# Recognition of FtsK by a nanobody

A proline, the first of a consecutive pair, marks a surface loop of the DNA translocase FtsK from an uncultured Cohaesibacter species. It offers a nonpolar ring and a backbone oxygen beside the acidic end of a helix.

Target sequence: MASAELNSPAEDRQEDMFQPKEEQATPQCPPSDKVLKIAARAAITSERKASTSFVQRRLNIGYNRAASIIEDLEQEGFISPPNHVGKRQILQSENHPT

Starting nanobody: EVQLVESGGGVVQPGGSLRLSCAASGSIAFIKNQAWYRQAPGKQRELVALILPNGDIRSADSVKGRFTISRVNAKDTVYLQMNSLRPEDTALYYCYMRQKGYGRRDTYWGQGTLVTVSS

Modelled complex:
């Protein structure tokens, strides 16, 4: 009965979220700050939110890491400093025509 | 304690020019960002122009081509040259500087200088 490839016996289908096994079981490093910063840029742009708490929730990371990413993005000019109530504006690089 | 003092505000007719200055009362080590913000009556304080640590500049779309931020010597003085002023530019203009660091007192705001553009 177990010869049906259509239903490879569930030993591979430990449907317990273990599906990322092929890549996951390898010792993949946690996302680096560079990778997280790229993801943060994309999320901030997509949702038009630039707060530390947004990055914390969206990337599922601790506050200090999110704050560090936000600091880097501000230093790079991607987002403004916070105003007097903590709101930040999303900035675009000036003139990248080439 | 370092304080930022703005100057140069005043009353000017549309099409006129003003130059705002901001001086720190002491030295701010490792300045990250320097900026001008403004707040018009009934509105939120918004960024006008920003200098990044590497010297790159960002400006709000509403002032591009008209306002220029600059700085001098050790980053303790920042200017905003405002040309082709419009009534919509009427606001209290605030100097902003941020030093390298984390947490509590790493940002500085000035008290503001009023710019009124009125015919």
């Amino acid at each position: 009965m177990a010869s049906a490839e259509l239903n490879s016996p569930a030993e591979d289908r430990q449907e317990d979220m273990f599906q990322p096994k092929e890549e996951q079981a390898t010792p993949q490093c946690p996302p680096s700050d560079k990778v997280l910063k790229i993801a943060a840029r994309a999320a901030i742009t997509s949702e038009r939110k630039a707060s530390t708490s947004f990055v914390q929730r969206r990337l599922n990371i601790g506050y200090n890491r999110a704050a560090s990413i936000i600091e880097d993005l501000e230093q790079e000019g991607f987002i403004s400093p916070p105003n007097h109530v903590g709101k930040r504006q999303i900035l675009q690089s000036e003139n990248h025509p080439t | 304690e370092v304080q930022l003092v703005e100057s140069g505000g005043g009353v000017v007719q549309p099409g006129g020019s003003l130059r705002l200055s901001c001086a720190a009362s002491g030295s701010i080590a490792f300045i990250k960002n320097q900026a001008w913000y403004r707040q018009a009556p009934g509105k939120q304080r918004e960024l006008v122009a920003l200098i990044l640590p590497n010297g790159d500049i960002r400006s709000a779309d509403s002032v591009k081509g008209r306002f220029t931020i600059s700085r001098v010597n050790a980053k303790d003085t920042v200017y905003l040259q405002m040309n082709s002023l419009r009534p919509e530019d009427t606001a209290l203009y605030y100097c902003y500087m941020r030093q390298k660091g984390y947490g509590r007192r790493d940002t500085y705001w000035g008290q503001g200088t009023l710019v009124t553009v009125s015919s």

All structures and binding outcomes described here are computed predictions, not measurements. Numbering runs sequentially along each chain, without an antibody scheme.

At the start, binder N33, L50 and Y96 surround that proline, target P81, while binder Y37 hydrogen-bonds to its backbone. Binder K32 and R98 pair with the helix's glutamates. Each mutant is compared with the parent, the best design so far.

## 1. K32L

Predicted affinity rises, and this mutant becomes the parent. In CDR1, lysine's salt bridge with target E71 gives way to leucine's packing and backbone hydrogen bond with target Q75. Binder Y96 and R98 gain contacts with target P82, and binder R105 with E71, although binder L52 and P53 lose packing. The lysine may be dispensable because arginines also serve E71.

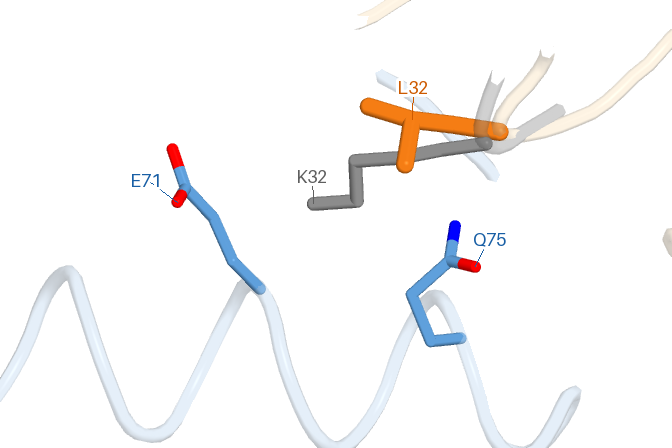
K32L beside target E71 and Q75, with the old side chain gray, the new one orange and target residues blue. These views use one predicted model apiece and draw its polar contacts as dashes; only those that persist from model to model count as bonds in the text.

## 2. D56N

The predicted effect is neutral, and the parent stays. The CDR2 aspartate touches and hydrogen-bonds to target H96, whereas uncharged asparagine finds no lasting partner. Binder S59 also loses its hydrogen bond to target E94. These contacts apparently contribute little.

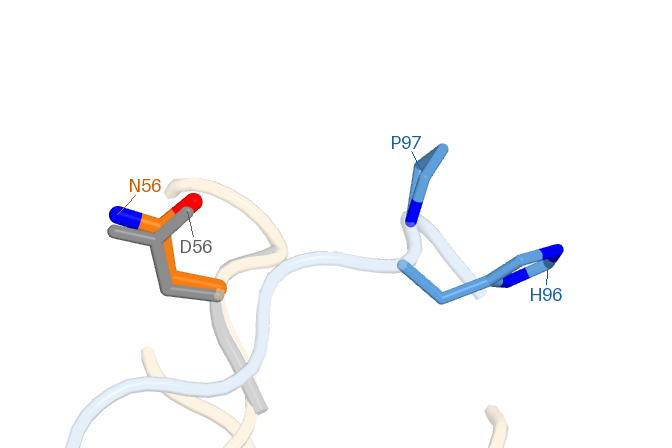
D56N with target H96 and P97.

## 3. R105H

Predicted affinity is about level, so arginine remains. Histidine at this CDR3 position still lies against target E71 but replaces the salt bridge with a hydrogen bond. Binder R98 also loses its bridge to E71, suggesting some latitude in how this glutamate is met.

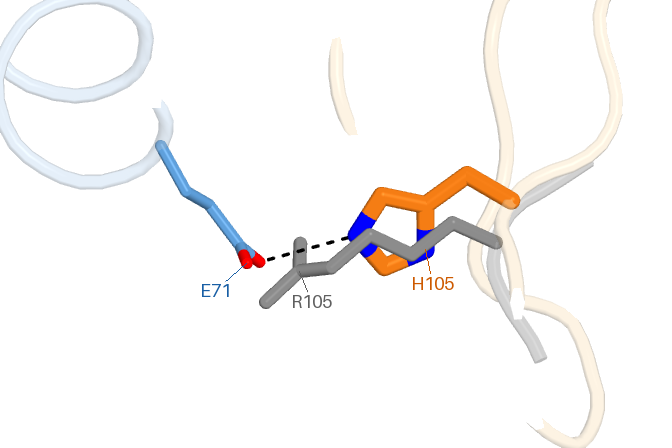
R105H with target E71.

## 4. I28V

This mutant is predicted to bind more weakly and is dropped. Neither side chain makes lasting target contact from this CDR1 position. Yet binder L32 loses its hydrogen bond to target Q75, and binder Y96 and R98 lose contacts with target P82, while binder L52 gains target G77. The larger isoleucine may support the loop from within.

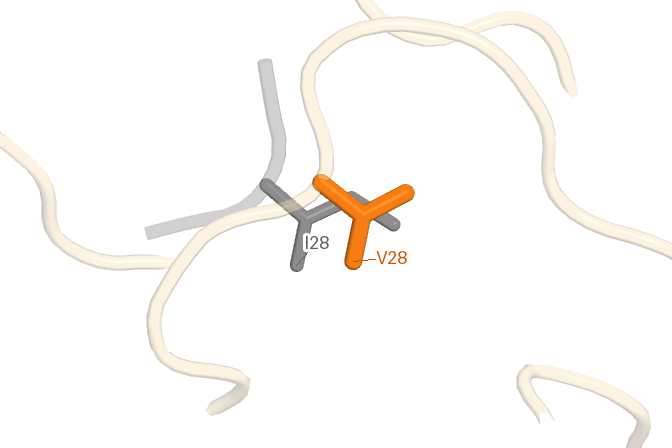
I28V, with no target residue near enough to draw.

## 5. L32E and L52W

The predicted effect is negative, and neither change is kept. Glutamate still lies against target Q75 but brings a like charge near target E74. In CDR2, tryptophan turns leucine's glancing contacts into packing with target Q75 and G77 and a hydrogen bond to the Q75 backbone. Binder N33, L47 and R58 lose contacts. Repulsion, bulk or both could be responsible.

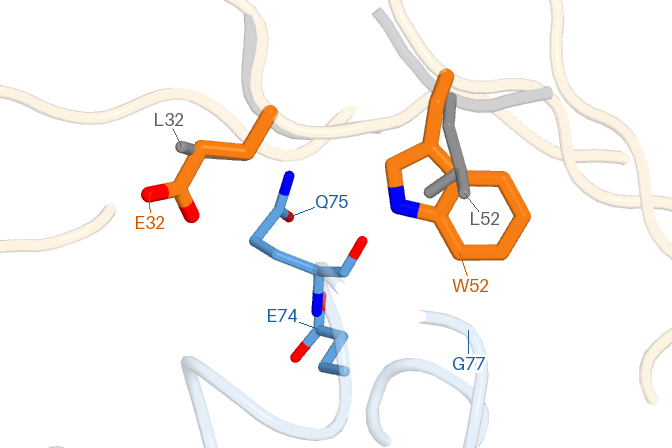
L32E and L52W with target E74, Q75 and G77, the old binder overlaid on the new pose.

## 6. P53Q and Y96N

Together these changes are predicted to boost binding, and both enter the parent. In CDR2, proline only grazes target Q75, and glutamine has no regular partner. In CDR3, the smaller asparagine gives up tyrosine's hydrogen bond to the target P82 backbone and most of its contact with P81.

Binder L52 gains packing with target G77, and binder R98 with P81, while binder L32 loosens from Q75 and binder N33 from P81. These exchanges do not clearly explain the gain, and neither change can be credited alone.

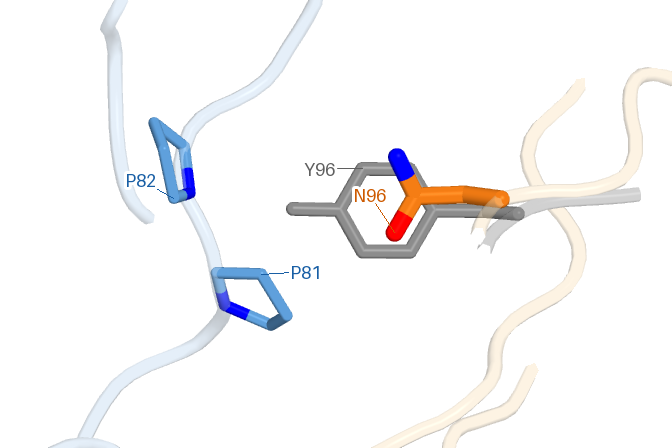
Y96N with target P81 and P82.

## 7. L32F and R105K

Predicted affinity falls sharply, and the parent stands. In the parent, L32 brushes target Q75, while R105 lies against target E71 in a salt bridge. The mutant cannot be placed reliably, so its contacts are unknown. The bulky ring, the loss of arginine's broad charged group, or both may be at fault.

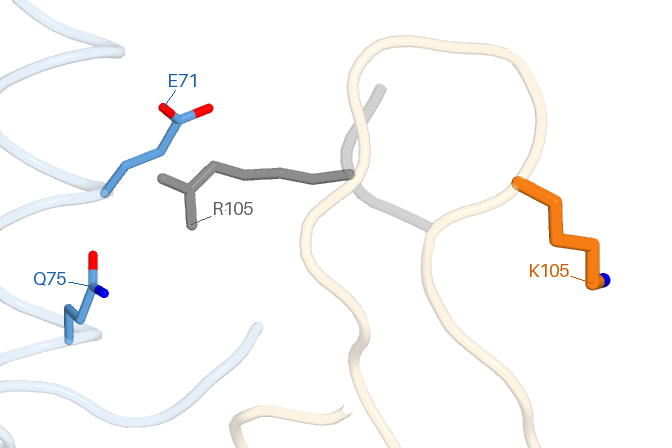
R105K with target E71 and Q75, the mutant overlaid on the parent's pose.

## 8. N33L

This change is predicted to diminish binding and is discarded. The CDR1 asparagine hydrogen-bonds to target E74, whereas leucine can only rest against E74 and P81. Binder R98 and R105 gain contacts, but binder L50 loses its packing with P81. Covering a carboxylate while removing its hydrogen bond is a plausible cost.

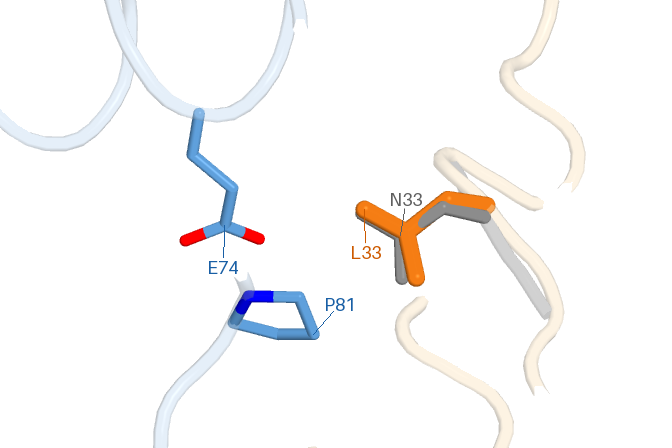
N33L with target E74 and P81.

## 9. L52Q and R58K

The predicted effect is strongly negative, so both CDR2 changes are dropped. In the parent, L52 covers target G77, while R58 hydrogen-bonds to the backbone of target E76 and G77 and lies against G77 and L91. No dependable arrangement emerges for the mutant. Glutamine adds polarity and lysine offers fewer hydrogen-bond donors, but their effects cannot be separated.

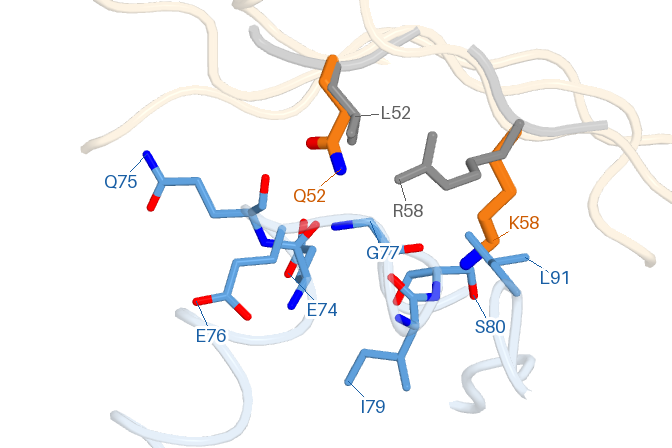
L52Q and R58K overlaid on the parent's pose, with target E74, Q75, E76, G77, I79, S80 and L91.

## 10. L32I

Predicted affinity falls, and leucine stays. Isoleucine presses against target Q75, which leucine only skims, and the binder shifts position. Branching nearer the backbone may fit this spot less well despite the closer contact.

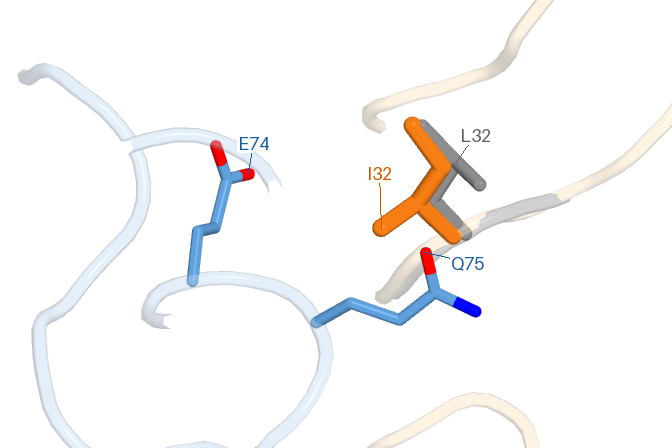
L32I with target E74 and Q75, the old binder overlaid on the new pose.

## 11. L52N

The mutant is predicted to bind far more weakly and is set aside. Leucine lies over target G77, but with asparagine the complex is too uncertain to assign contacts. Glycine leaves the backbone exposed, and leucine probably covers it better than a short polar side chain can.

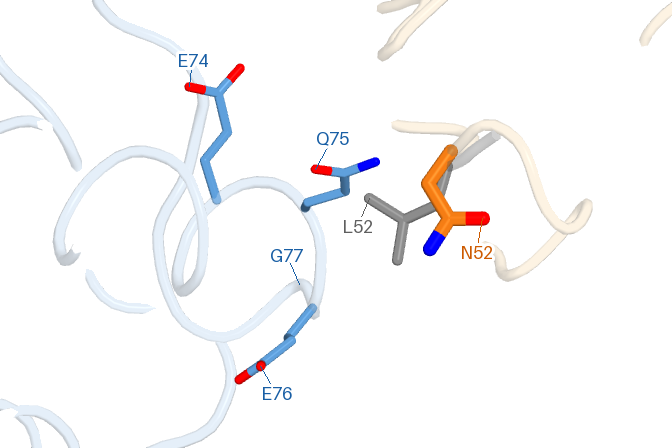
L52N overlaid on the parent's pose, with target E74, Q75, E76 and G77.

## 12. N33H

The predicted effect is negative, leaving the parent unchanged. Histidine meets target P81 but lacks asparagine's hydrogen bond to target E74, and binder R98 loses its packing with the proline pair. As with leucine here, packing seems a poor substitute for that bond.

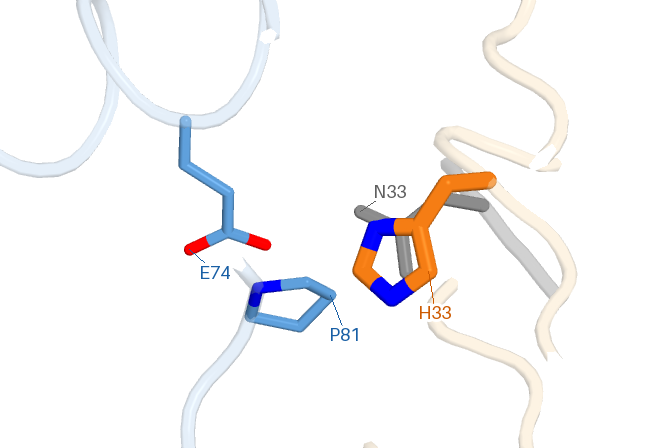
N33H with target E74 and P81.

## 13. R58F

Phenylalanine is predicted to diminish binding, so arginine is retained. The ring contacts target L91 and Q92 but cannot reproduce arginine's hydrogen bonds to the backbone of target E76 and G77, which probably explains part of the loss. Elsewhere, binder L47 and R105 lose packing, while binder L32 gains some.

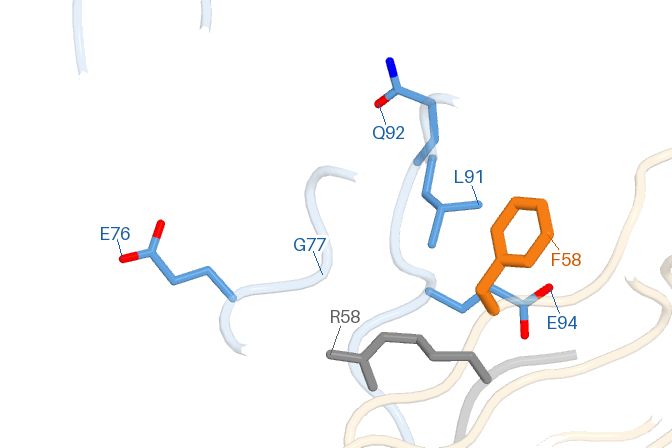
R58F with target E76, G77, L91, Q92 and E94.

## 14. T107R

This mutant is predicted to bind more tightly and becomes the parent. Threonine in CDR3 has no persistent target contact. The longer arginine forms a salt bridge with target E74 and lies along target P82, apparently outweighing the like charge of nearby target R88.

Binder R98 trades packing with the prolines for packing with target E71 and is no longer close to R88. The binder's L32 backbone and N33 gain hydrogen bonds to target Q75.

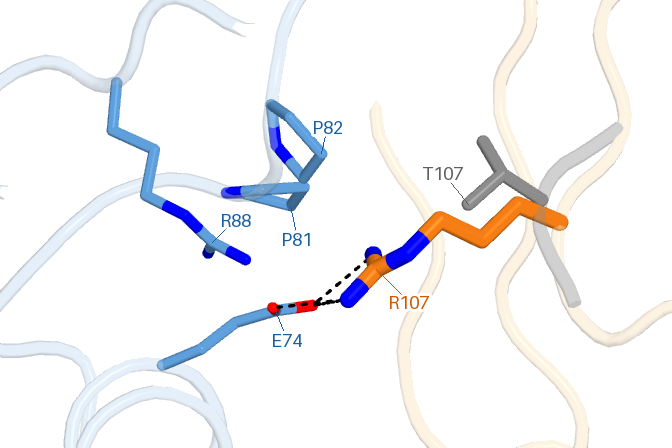
T107R with target E74, P81, P82 and R88, the old binder overlaid on the new pose.

## 15. L32D

Predicted affinity falls, and the change is dropped. Leucine's backbone hydrogen bond to target Q75 dwindles to a faint contact with aspartate. Binder N33 and R98 also lose their bonds to Q75, although binder R105 regains its salt bridge with target E71. A carboxylate probably sits poorly beside this acidic helix.

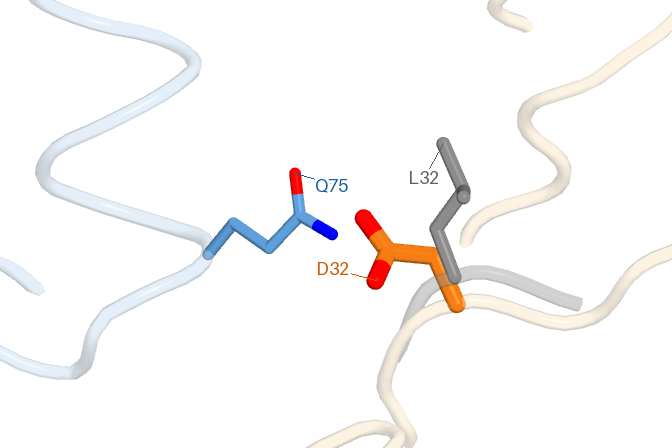
L32D with target Q75.

## 16. Y102A

Predicted binding is essentially unchanged, and the parent stays. Neither tyrosine nor alanine engages the target consistently from this CDR3 position. Binder R98 loses its hydrogen bond to target Q75 at no evident cost.

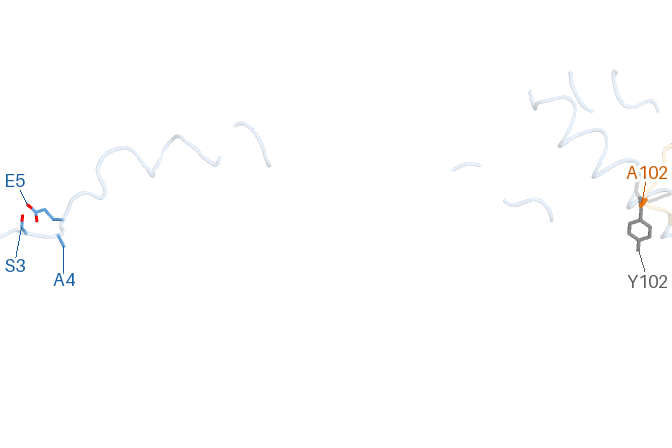
Y102A with target S3, A4 and E5.

## What the target favors

The best design is mutant 14, which carries K32L, P53Q, Y96N and T107R. It is predicted to bind far more tightly than the starting nanobody, with a confidently modelled interface.

Final sequence: EVQLVESGGGVVQPGGSLRLSCAASGSIAFILNQAWYRQAPGKQRELVALILQNGDIRSADSVKGRFTISRVNAKDTVYLQMNSLRPEDTALYYCNMRQKGYGRRDRYWGQGTLVTVSS

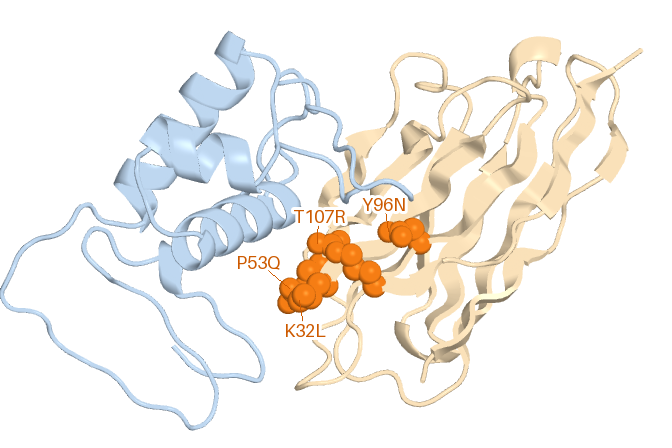
The whole final complex, with the target pale blue, the binder pale orange and side chains that differ from the start as orange spheres.

The predictions favor positive charge and hydrogen bonding toward target E71, E74 and Q75, supplied by arginines at binder positions 98 and 107 and asparagine at 33. At the helix end, they favor leucines at binder positions 32 and 52, with arginine at 58 to bond to the target backbone. Binder Q53 and N96 are supported only as a pair. Binder Y37, R45, L47, L50 and W109 hold the target loop from P81 to L91, though alternatives there are untested.

The predictions disfavor aspartate or isoleucine at binder position 32, a short polar residue at 52, and shortening I28 to valine. They also argue against trading the hydrogen bonds at 33 and 58 for packing alone.